The target was the signal transduction histidine kinase dimerisation/phosphoacceptor domain-containing protein from Pseudoalteromonas phenolica.

Target sequence: MFEQEKHASLGRLVAGIAHEINTPVGVAITAASFVEDEVIHLEEKLQSCQLTKHQLVKVISDFKEGCFILKSNLNRTAELVASFKQVSVGQSSELQRLIELILI

Starting nanobody sequence: QVQLQESGGGLVQAGGSLRLSCVASGRNASIFIAVWFRQAPGKERKFVAAIDLKYTRYAESVKGRFTISRDNAKNTVHLQMNSLKPEDTAVYYCHSQIEGDSDLYWGKGTQVTVSS

In silico complex, binder last:
Amino acid sequence: MFEQEKHASLGRLVAGIAHEINTPVGVAITAASFVEDEVIHLEEKLQSCQLTKHQLVKVISDFKEGCFILKSNLNRTAELVASFKQVSVGQSSELQRLIELILI
Amino acid sequence: QVQLQESGGGLVQAGGSLRLSCVASGRNASIFIAVWFRQAPGKERKFVAAIDLKYTRYAESVKGRFTISRDNAKNTVHLQMNSLKPEDTAVYYCHSQIEGDSDLYWGKGTQVTVSS
């Protein structure tokens, strides 16, 4: 009973940490996809000779936003990973082994 | 539900200053990223400035005149606009990511008008 409760509690902790990491990763992927789509649309307008100065200004603005969101969320991810590693170093060898087994 | 509200717009003479605010409200609505855009009549929306927990970025046209900052206790991001020019006239929008939220939210905008 105590061993099952310990494993269940550790499992919820690891799942919570994974969720915290996956959120900024998911947003970073979405931001990267947004920038990629903007590049594709820019290329289409350039090839069809339909690119206006106003459209270019908008695309540049979208790049600046998309890149900022991407970098911000990647930096947040790096901070969360560093924080998790610091907590793991401060834990007993038993906890570290269990975390590694769950994460594989 | 998260709501963003901009405030602080108005009419100001060239060379003057305004301070815009973007306030997030709602359960657990802590701003992670805020991006200010502006849109002049008949023009495309343009990037102005952005802030996350550590870093800022500015459009070249506003560097040295505008400062973005945050007050985490109030869930508020500010845009201090100094040395305003008539070309800064636009509706200013706040676009934000809330911590732990994969969505991005928009405010309704606040009008800034700079007269000669």
């Amino acid at each position: 009973m105590f061993e099952q409760e310990k494993h269940a509690s550790l499992g919820r902790l690891v799942a919570g940490i994974a969720h915290e990491i996956n959120t900024p990763v998911g947003v970073a992927i979405t931001a990267a996809s947004f920038v990629e789509d903007e590049v594709i649309h820019l290329e289409e307008k350039l090839q069809s000779c339909q690119l206006t100065k106003h459209q270019l200004v908008k695309v540049i603005s979208d790049f600046k936003e998309g890149c900022f969101i991407l970098k911000s969320n990647l930096n947040r991810t790096a901070e969360l990973v560093a924080s998790f590693k610091q907590v793991s170093v401060g834990q007993s060898s038993e906890l570290q082994r269990l975390i590694e087994l769950i994460l594989i | 539900q998260v709501q963003l509200q901009e405030s602080g717009g108005g009419l100001v003479q060239a060379g003057g200053s305004l301070r815009l605010s973007c306030v997030a409200s709602g359960r657990n609505a802590s701003i992670f990223i805020a991006v200010w855009f502006r849109q002049a009549p008949g023009k495309e929306r343009k990037f102005v400035a952005a802030i996350d927990l550590k870093y800022t970025r500015y459009a070249e046209s506003v560097k040295g005149r505008f400062t973005i900052s945050r007050d985490n206790a109030k869930n508020t991001v500010h845009l201090q606009m100094n040395s305003l020019k008539p070309e800064d006239t636009a509706v200013y929008y706040c676009h934000s990511q809330i911590e732990g939220d994969s969505d991005l939210y928009w405010g309704k905008g606040t009008q800034v008008t700079v007269s000669s």

All structures and binding effects described here were predicted by computation, and none was measured in a laboratory.

The first design carried A50K, in the nanobody's second complementarity-determining region (CDR2), and was far less likely to bind, by the model. In the starting nanobody, which served as the baseline, the methyl group of Ala50 rested against the target's Phe68. With lysine there, the nanobody could not be placed reliably on the target. A long, charged side chain probably fitted poorly where so small a group had met the aromatic ring.

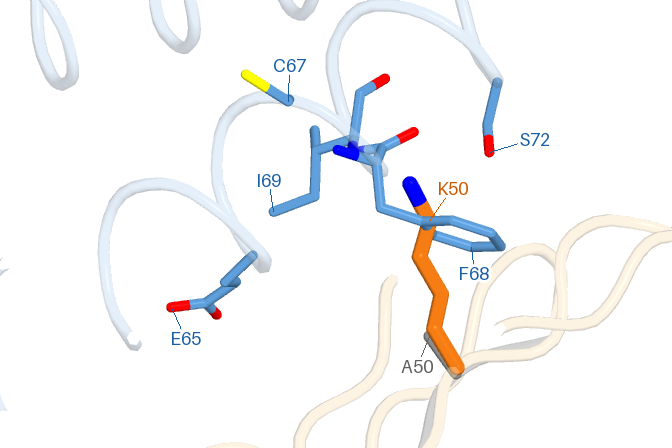
A50K laid onto the baseline pose near target Glu65, Cys67, Phe68, Ile69 and Ser72, with the old side chain gray, the new one orange and target residues blue. Each close-up shows one of several predicted models, with close polar atoms joined by dashes; the text goes by what most predictions agree on, which may be fewer bonds.

A50M, at the same position, was also computed to be highly unfavorable. Methionine is uncharged and often sits well against aromatic rings, yet exchanging it for the alanine beside target Phe68 left no dependable binding arrangement. Charge alone therefore could not account for both results, and a shortage of room seemed the likelier common cause.

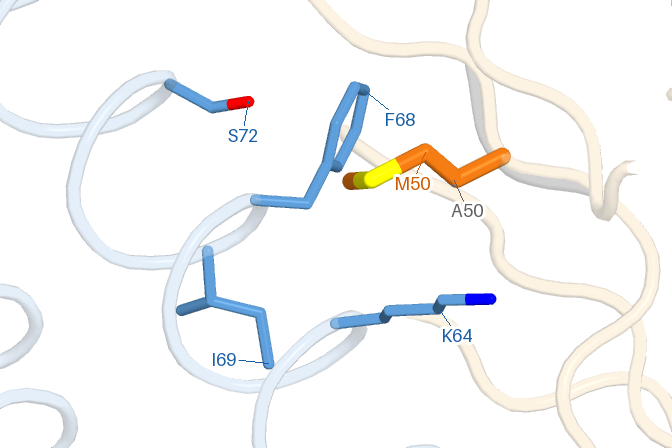
A50M laid onto the baseline pose, with target Lys64, Phe68, Ile69 and Ser72.

With A50P, the model again judged binding much less likely. The alanine's contact with target Phe68 gave way to an uncertain complex, even though proline is compact and nonpolar. Proline restricts the backbone and lacks an amide hydrogen, so the position appeared to need an undisturbed main chain as well as a small side chain.

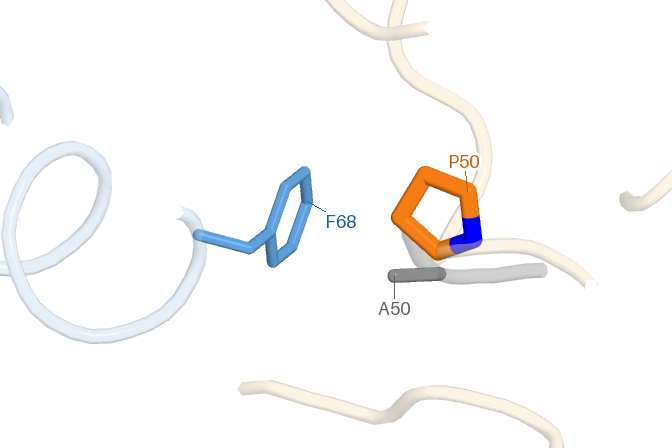
A50P laid onto the baseline pose beside target Phe68.

The next design introduced F32E in CDR1, a mutation computed to be strongly unfavorable. The nanobody's Phe32 had lain against Ser72, Asn73 and Arg76 on a target helix. Glutamate might in principle have paired with that arginine, but no convincing complex emerged. The broad, flat ring probably covered this polar patch in a way that a smaller, strongly hydrated carboxylate could not.

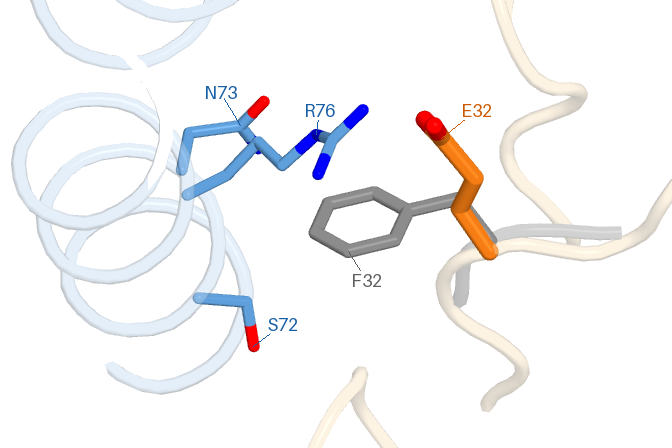
F32E laid onto the baseline pose, with target Ser72, Asn73 and Arg76.

Two CDR2 mutations were combined in A50P/Y55R, which was far less likely to bind, by the model. In the baseline, Ala50 had met target Phe68, while Tyr55 only grazed Phe68 and Asn75. The double mutant had no well-defined placement. Because A50P alone had already had this effect, the result said little about arginine at position 55.

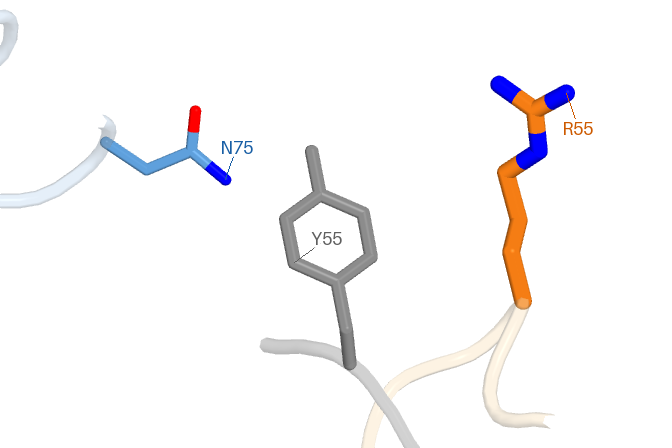
Y55R laid onto the baseline pose near target Asn75.

S102A, in CDR3, was computed to be favorable and became the new baseline. Ser102 had brushed the target's Val27, and alanine made similarly light contact with both Thr23 and Val27. Removing a hydroxyl group may have suited the nonpolar valine surface. Contacts also shifted elsewhere: the nanobody's Val35 and Phe47 settled against target Glu65, while its Phe32 drew away from target Asn73 and its Glu44 from target His54. The benefit could thus have come from a small adjustment of the whole interface.

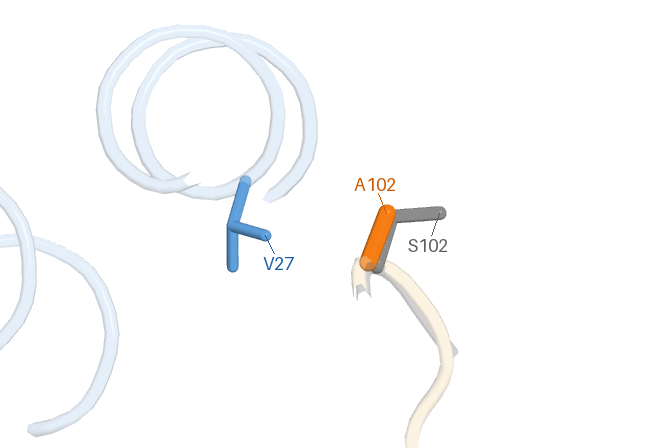
S102A beside target Val27.

Adding H95L to the S102A baseline made binding much less likely, according to the model. His95, in CDR3, had formed a hydrogen bond with the target's Glu65. Leucine cannot make that bond, and the nanobody adopted a different pose, in which Leu95 merely skimmed target Thr23 and Val27. The histidine's polar contact probably helped to fix the nanobody's orientation.

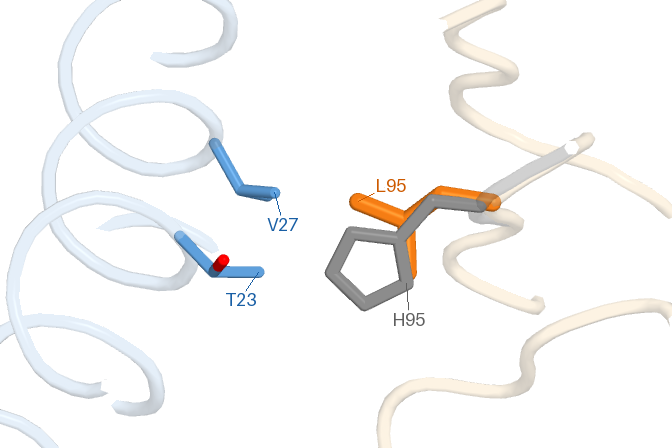
H95L with target Thr23 and Val27, the baseline nanobody laid onto the new pose.

The T56I/H95L design was likewise computed to be highly unfavorable. Thr56, in CDR2, had been in marginal contact with target Phe68, whereas isoleucine found no consistent partner. The pose changed again, and position 95 traded its hydrogen bond to target Glu65 for faint contact with Thr23 and Val27. T56I did not rescue H95L, although its own effect could not be separated.

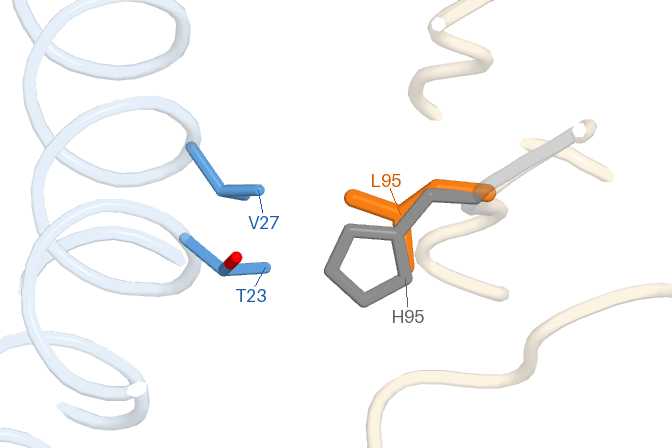
H95L in the double mutant, with target Thr23 and Val27 and the baseline nanobody laid onto the new pose.

By the model, Q97K in CDR3 left the nanobody far less likely to bind. Gln97 had leaned on the target's Val27 and hydrogen-bonded to its Asn73, and with lysine no trustworthy arrangement was found. A neutral amide can both donate and accept hydrogen bonds, which makes it a natural partner for asparagine. Lysine can only donate, and its extra length and charge were probably hard to accommodate here.

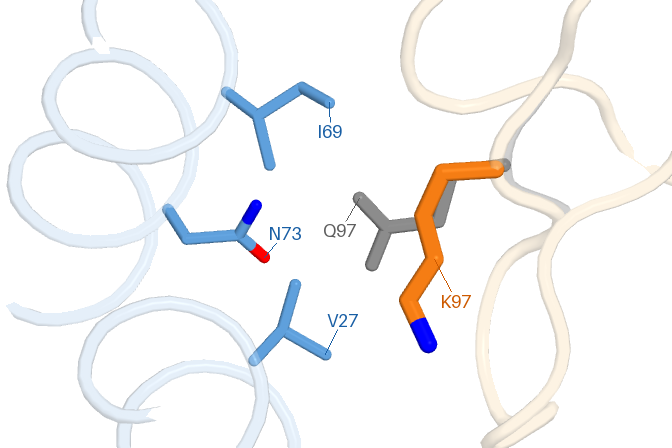
Q97K laid onto the baseline pose, with target Val27, Ile69 and Asn73.

Farther along CDR3, L104S was computed to be very unfavorable. Leu104 had made a hydrophobic contact with the target's Ile69. Serine kept no stable contact with the target, and the nanobody moved to another pose. A short, polar side chain presumably could neither reach the isoleucine nor shield it from water.

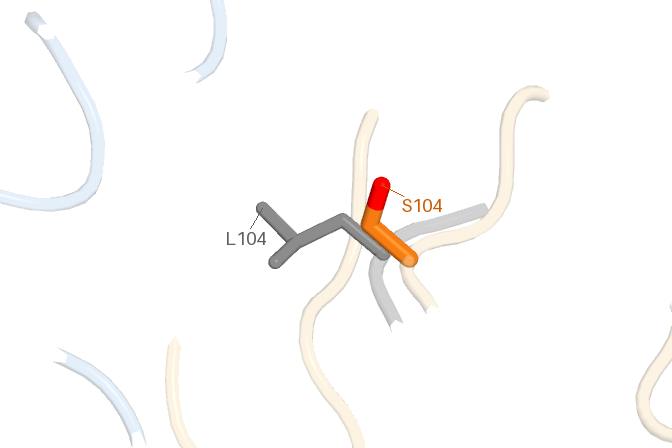
L104S with the baseline nanobody laid onto the new pose and no target residue near enough to draw.

The Y55D/D101Q design was more likely to bind, by the model, and both mutations joined S102A in the baseline. In CDR2, Tyr55 had lightly touched target Phe68 and Asn75, and aspartate retained only the slight contact with Phe68. In CDR3, Gln101 grazed target Thr23 and Val27 just as Asp101 had. Elsewhere, the nanobody's Lys54 regained a salt bridge to target Glu79 that had been present in the starting complex.

Removing a charge near the target's Val27 may have helped, as may placing an acid beside the nanobody's Lys54. These were only possibilities, since the direct contacts changed little and neither mutation was tested alone.

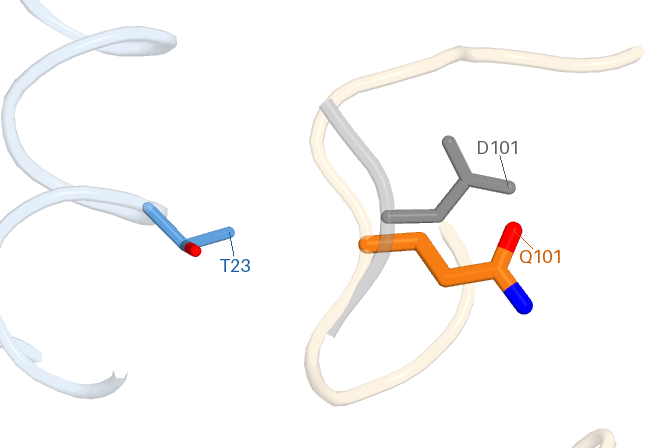
D101Q beside target Thr23.

Against this baseline, A50E/A102Y was computed to be strongly unfavorable. Both mutations enlarged a nanobody alanine, one lying against target Phe68 and the other just reaching Thr23 and Val27, and the model could no longer position the nanobody with confidence. Glutamate at position 50 fitted the pattern of crowding inferred from lysine and methionine. Whether tyrosine at 102 added to the damage remained unknown.

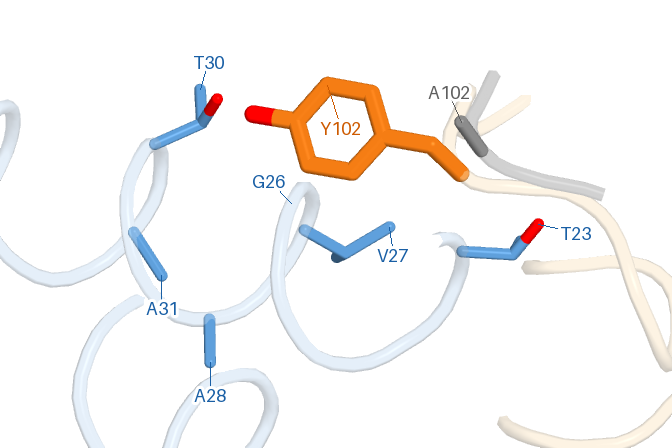
A102Y laid onto the baseline pose, with target Thr23, Gly26, Val27, Ala28, Thr30 and Ala31.

The model found the CDR3 mutant L104V much less likely to bind. Valine preserved the hydrophobic character of leucine, but the contact with target Ile69 disappeared and nothing lasting replaced it. Together with L104S, this suggested that the position depended on reach: a side chain just one carbon shorter was apparently unable to span the gap.

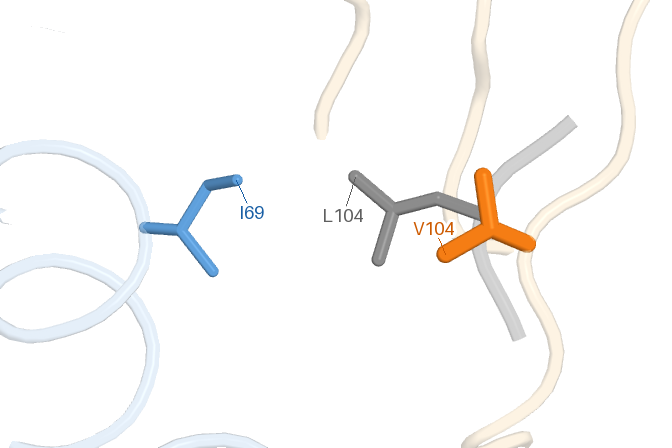
L104V near target Ile69.

I98M, also in CDR3, was computed to be essentially neutral and was not carried forward. Neither isoleucine nor methionine engaged the target consistently, which probably explained the tolerance. The contrast with the neighboring Gln97 showed that belonging to a binding loop did not in itself put a residue in the interface.

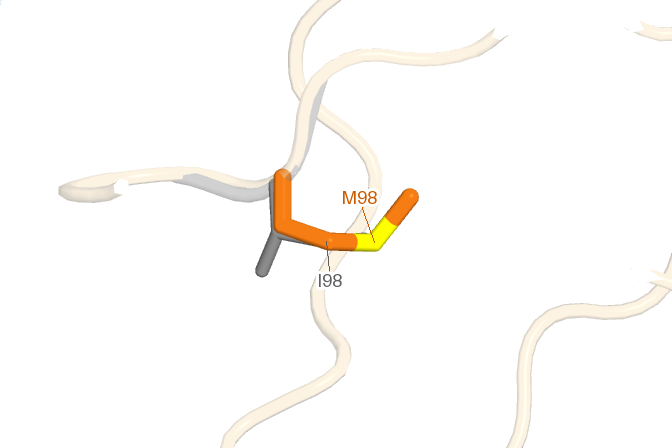
I98M, with no target residue near enough to draw.

With K54L in CDR2, the nanobody was about as likely to bind as before, by the model, and the baseline was kept. Lys54 had formed the salt bridge with target Glu79, a residue that leucine only brushed. Salt bridges open to solvent often contribute little, because both charges give up favorable interactions with water in order to pair, and that may have applied here. The result also cast doubt on this bridge as the reason for the gain from Y55D/D101Q.

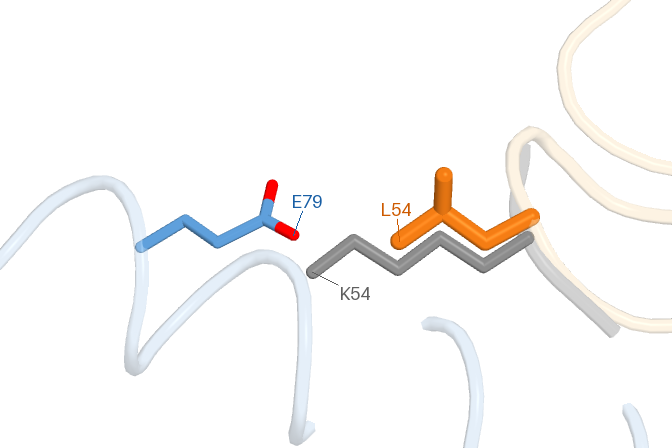
K54L beside target Glu79.

At the adjacent CDR2 position, D55H was computed to be unfavorable, so aspartate stayed. Asp55 had made glancing contact with target Phe68, and histidine lightly touched both Phe68 and Asn75. The losses lay elsewhere: the nanobody's Val35 parted from target Glu65, its Gln97 from target Val27, and its Lys54 from the salt bridge with target Glu79. A ring at position 55 may have nudged the nanobody into a poorer fit. This would agree with the earlier gain when tyrosine was replaced, without proving that Y55D had caused it.

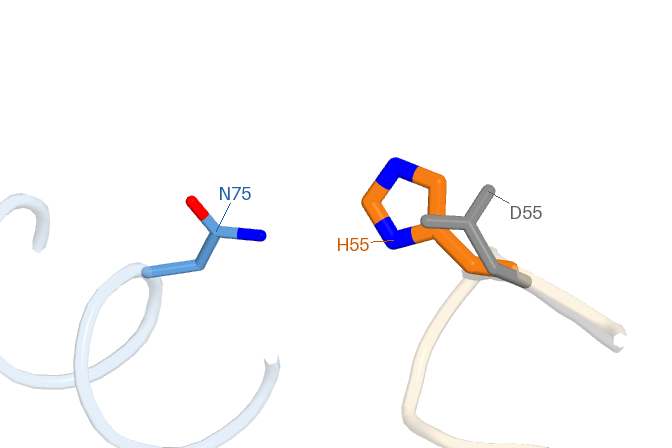
D55H near target Asn75.

The best design overall was Y55D/D101Q/S102A. By the model, it was far more likely to bind than the starting nanobody, although its interface was predicted with only moderate confidence.

Final nanobody sequence: QVQLQESGGGLVQAGGSLRLSCVASGRNASIFIAVWFRQAPGKERKFVAAIDLKDTRYAESVKGRFTISRDNAKNTVHLQMNSLKPEDTAVYYCHSQIEGQADLYWGKGTQVTVSS

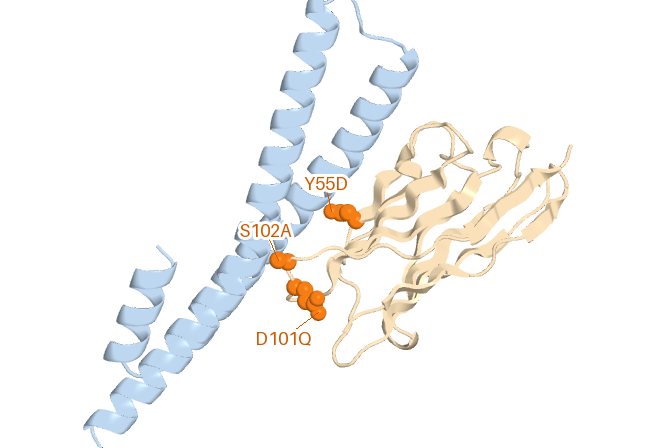
The whole final complex, with the target pale blue, the nanobody pale orange and the side chains changed by Y55D/D101Q/S102A as orange spheres.

Taken together, the predictions favored a binder that fitted closely around Phe68 and Ile69 on the target's helical surface. This called for a small alanine at nanobody position 50 against Phe68 and the full reach of leucine at 104 against Ile69. Around that hydrophobic center, they favored the ring of Phe32 across target Ser72, Asn73 and Arg76, and two hydrogen-bonding side chains, His95 for target Glu65 and Gln97 for target Asn73. Other contacts in the final model went untested, including Ile33 and Asp52 against target Phe68 and Ser72, framework Phe47 against target Ser61, Lys64 and Glu65, and a salt bridge from Glu99 to target Arg76.

The predicted gains came at the lightly contacting rim of the nanobody, with alanine at 102 and the pairing of aspartate at 55 with glutamine at 101, while positions 54 and 98 each tolerated the one substitution tried. The changes to avoid, according to the predictions, were a larger residue or proline at 50, an acid in place of the ring at 32, a shorter side chain at 104, histidine at 55, and replacement of the hydrogen-bonding residues with a nonpolar side chain at 95 or a positively charged one at 97.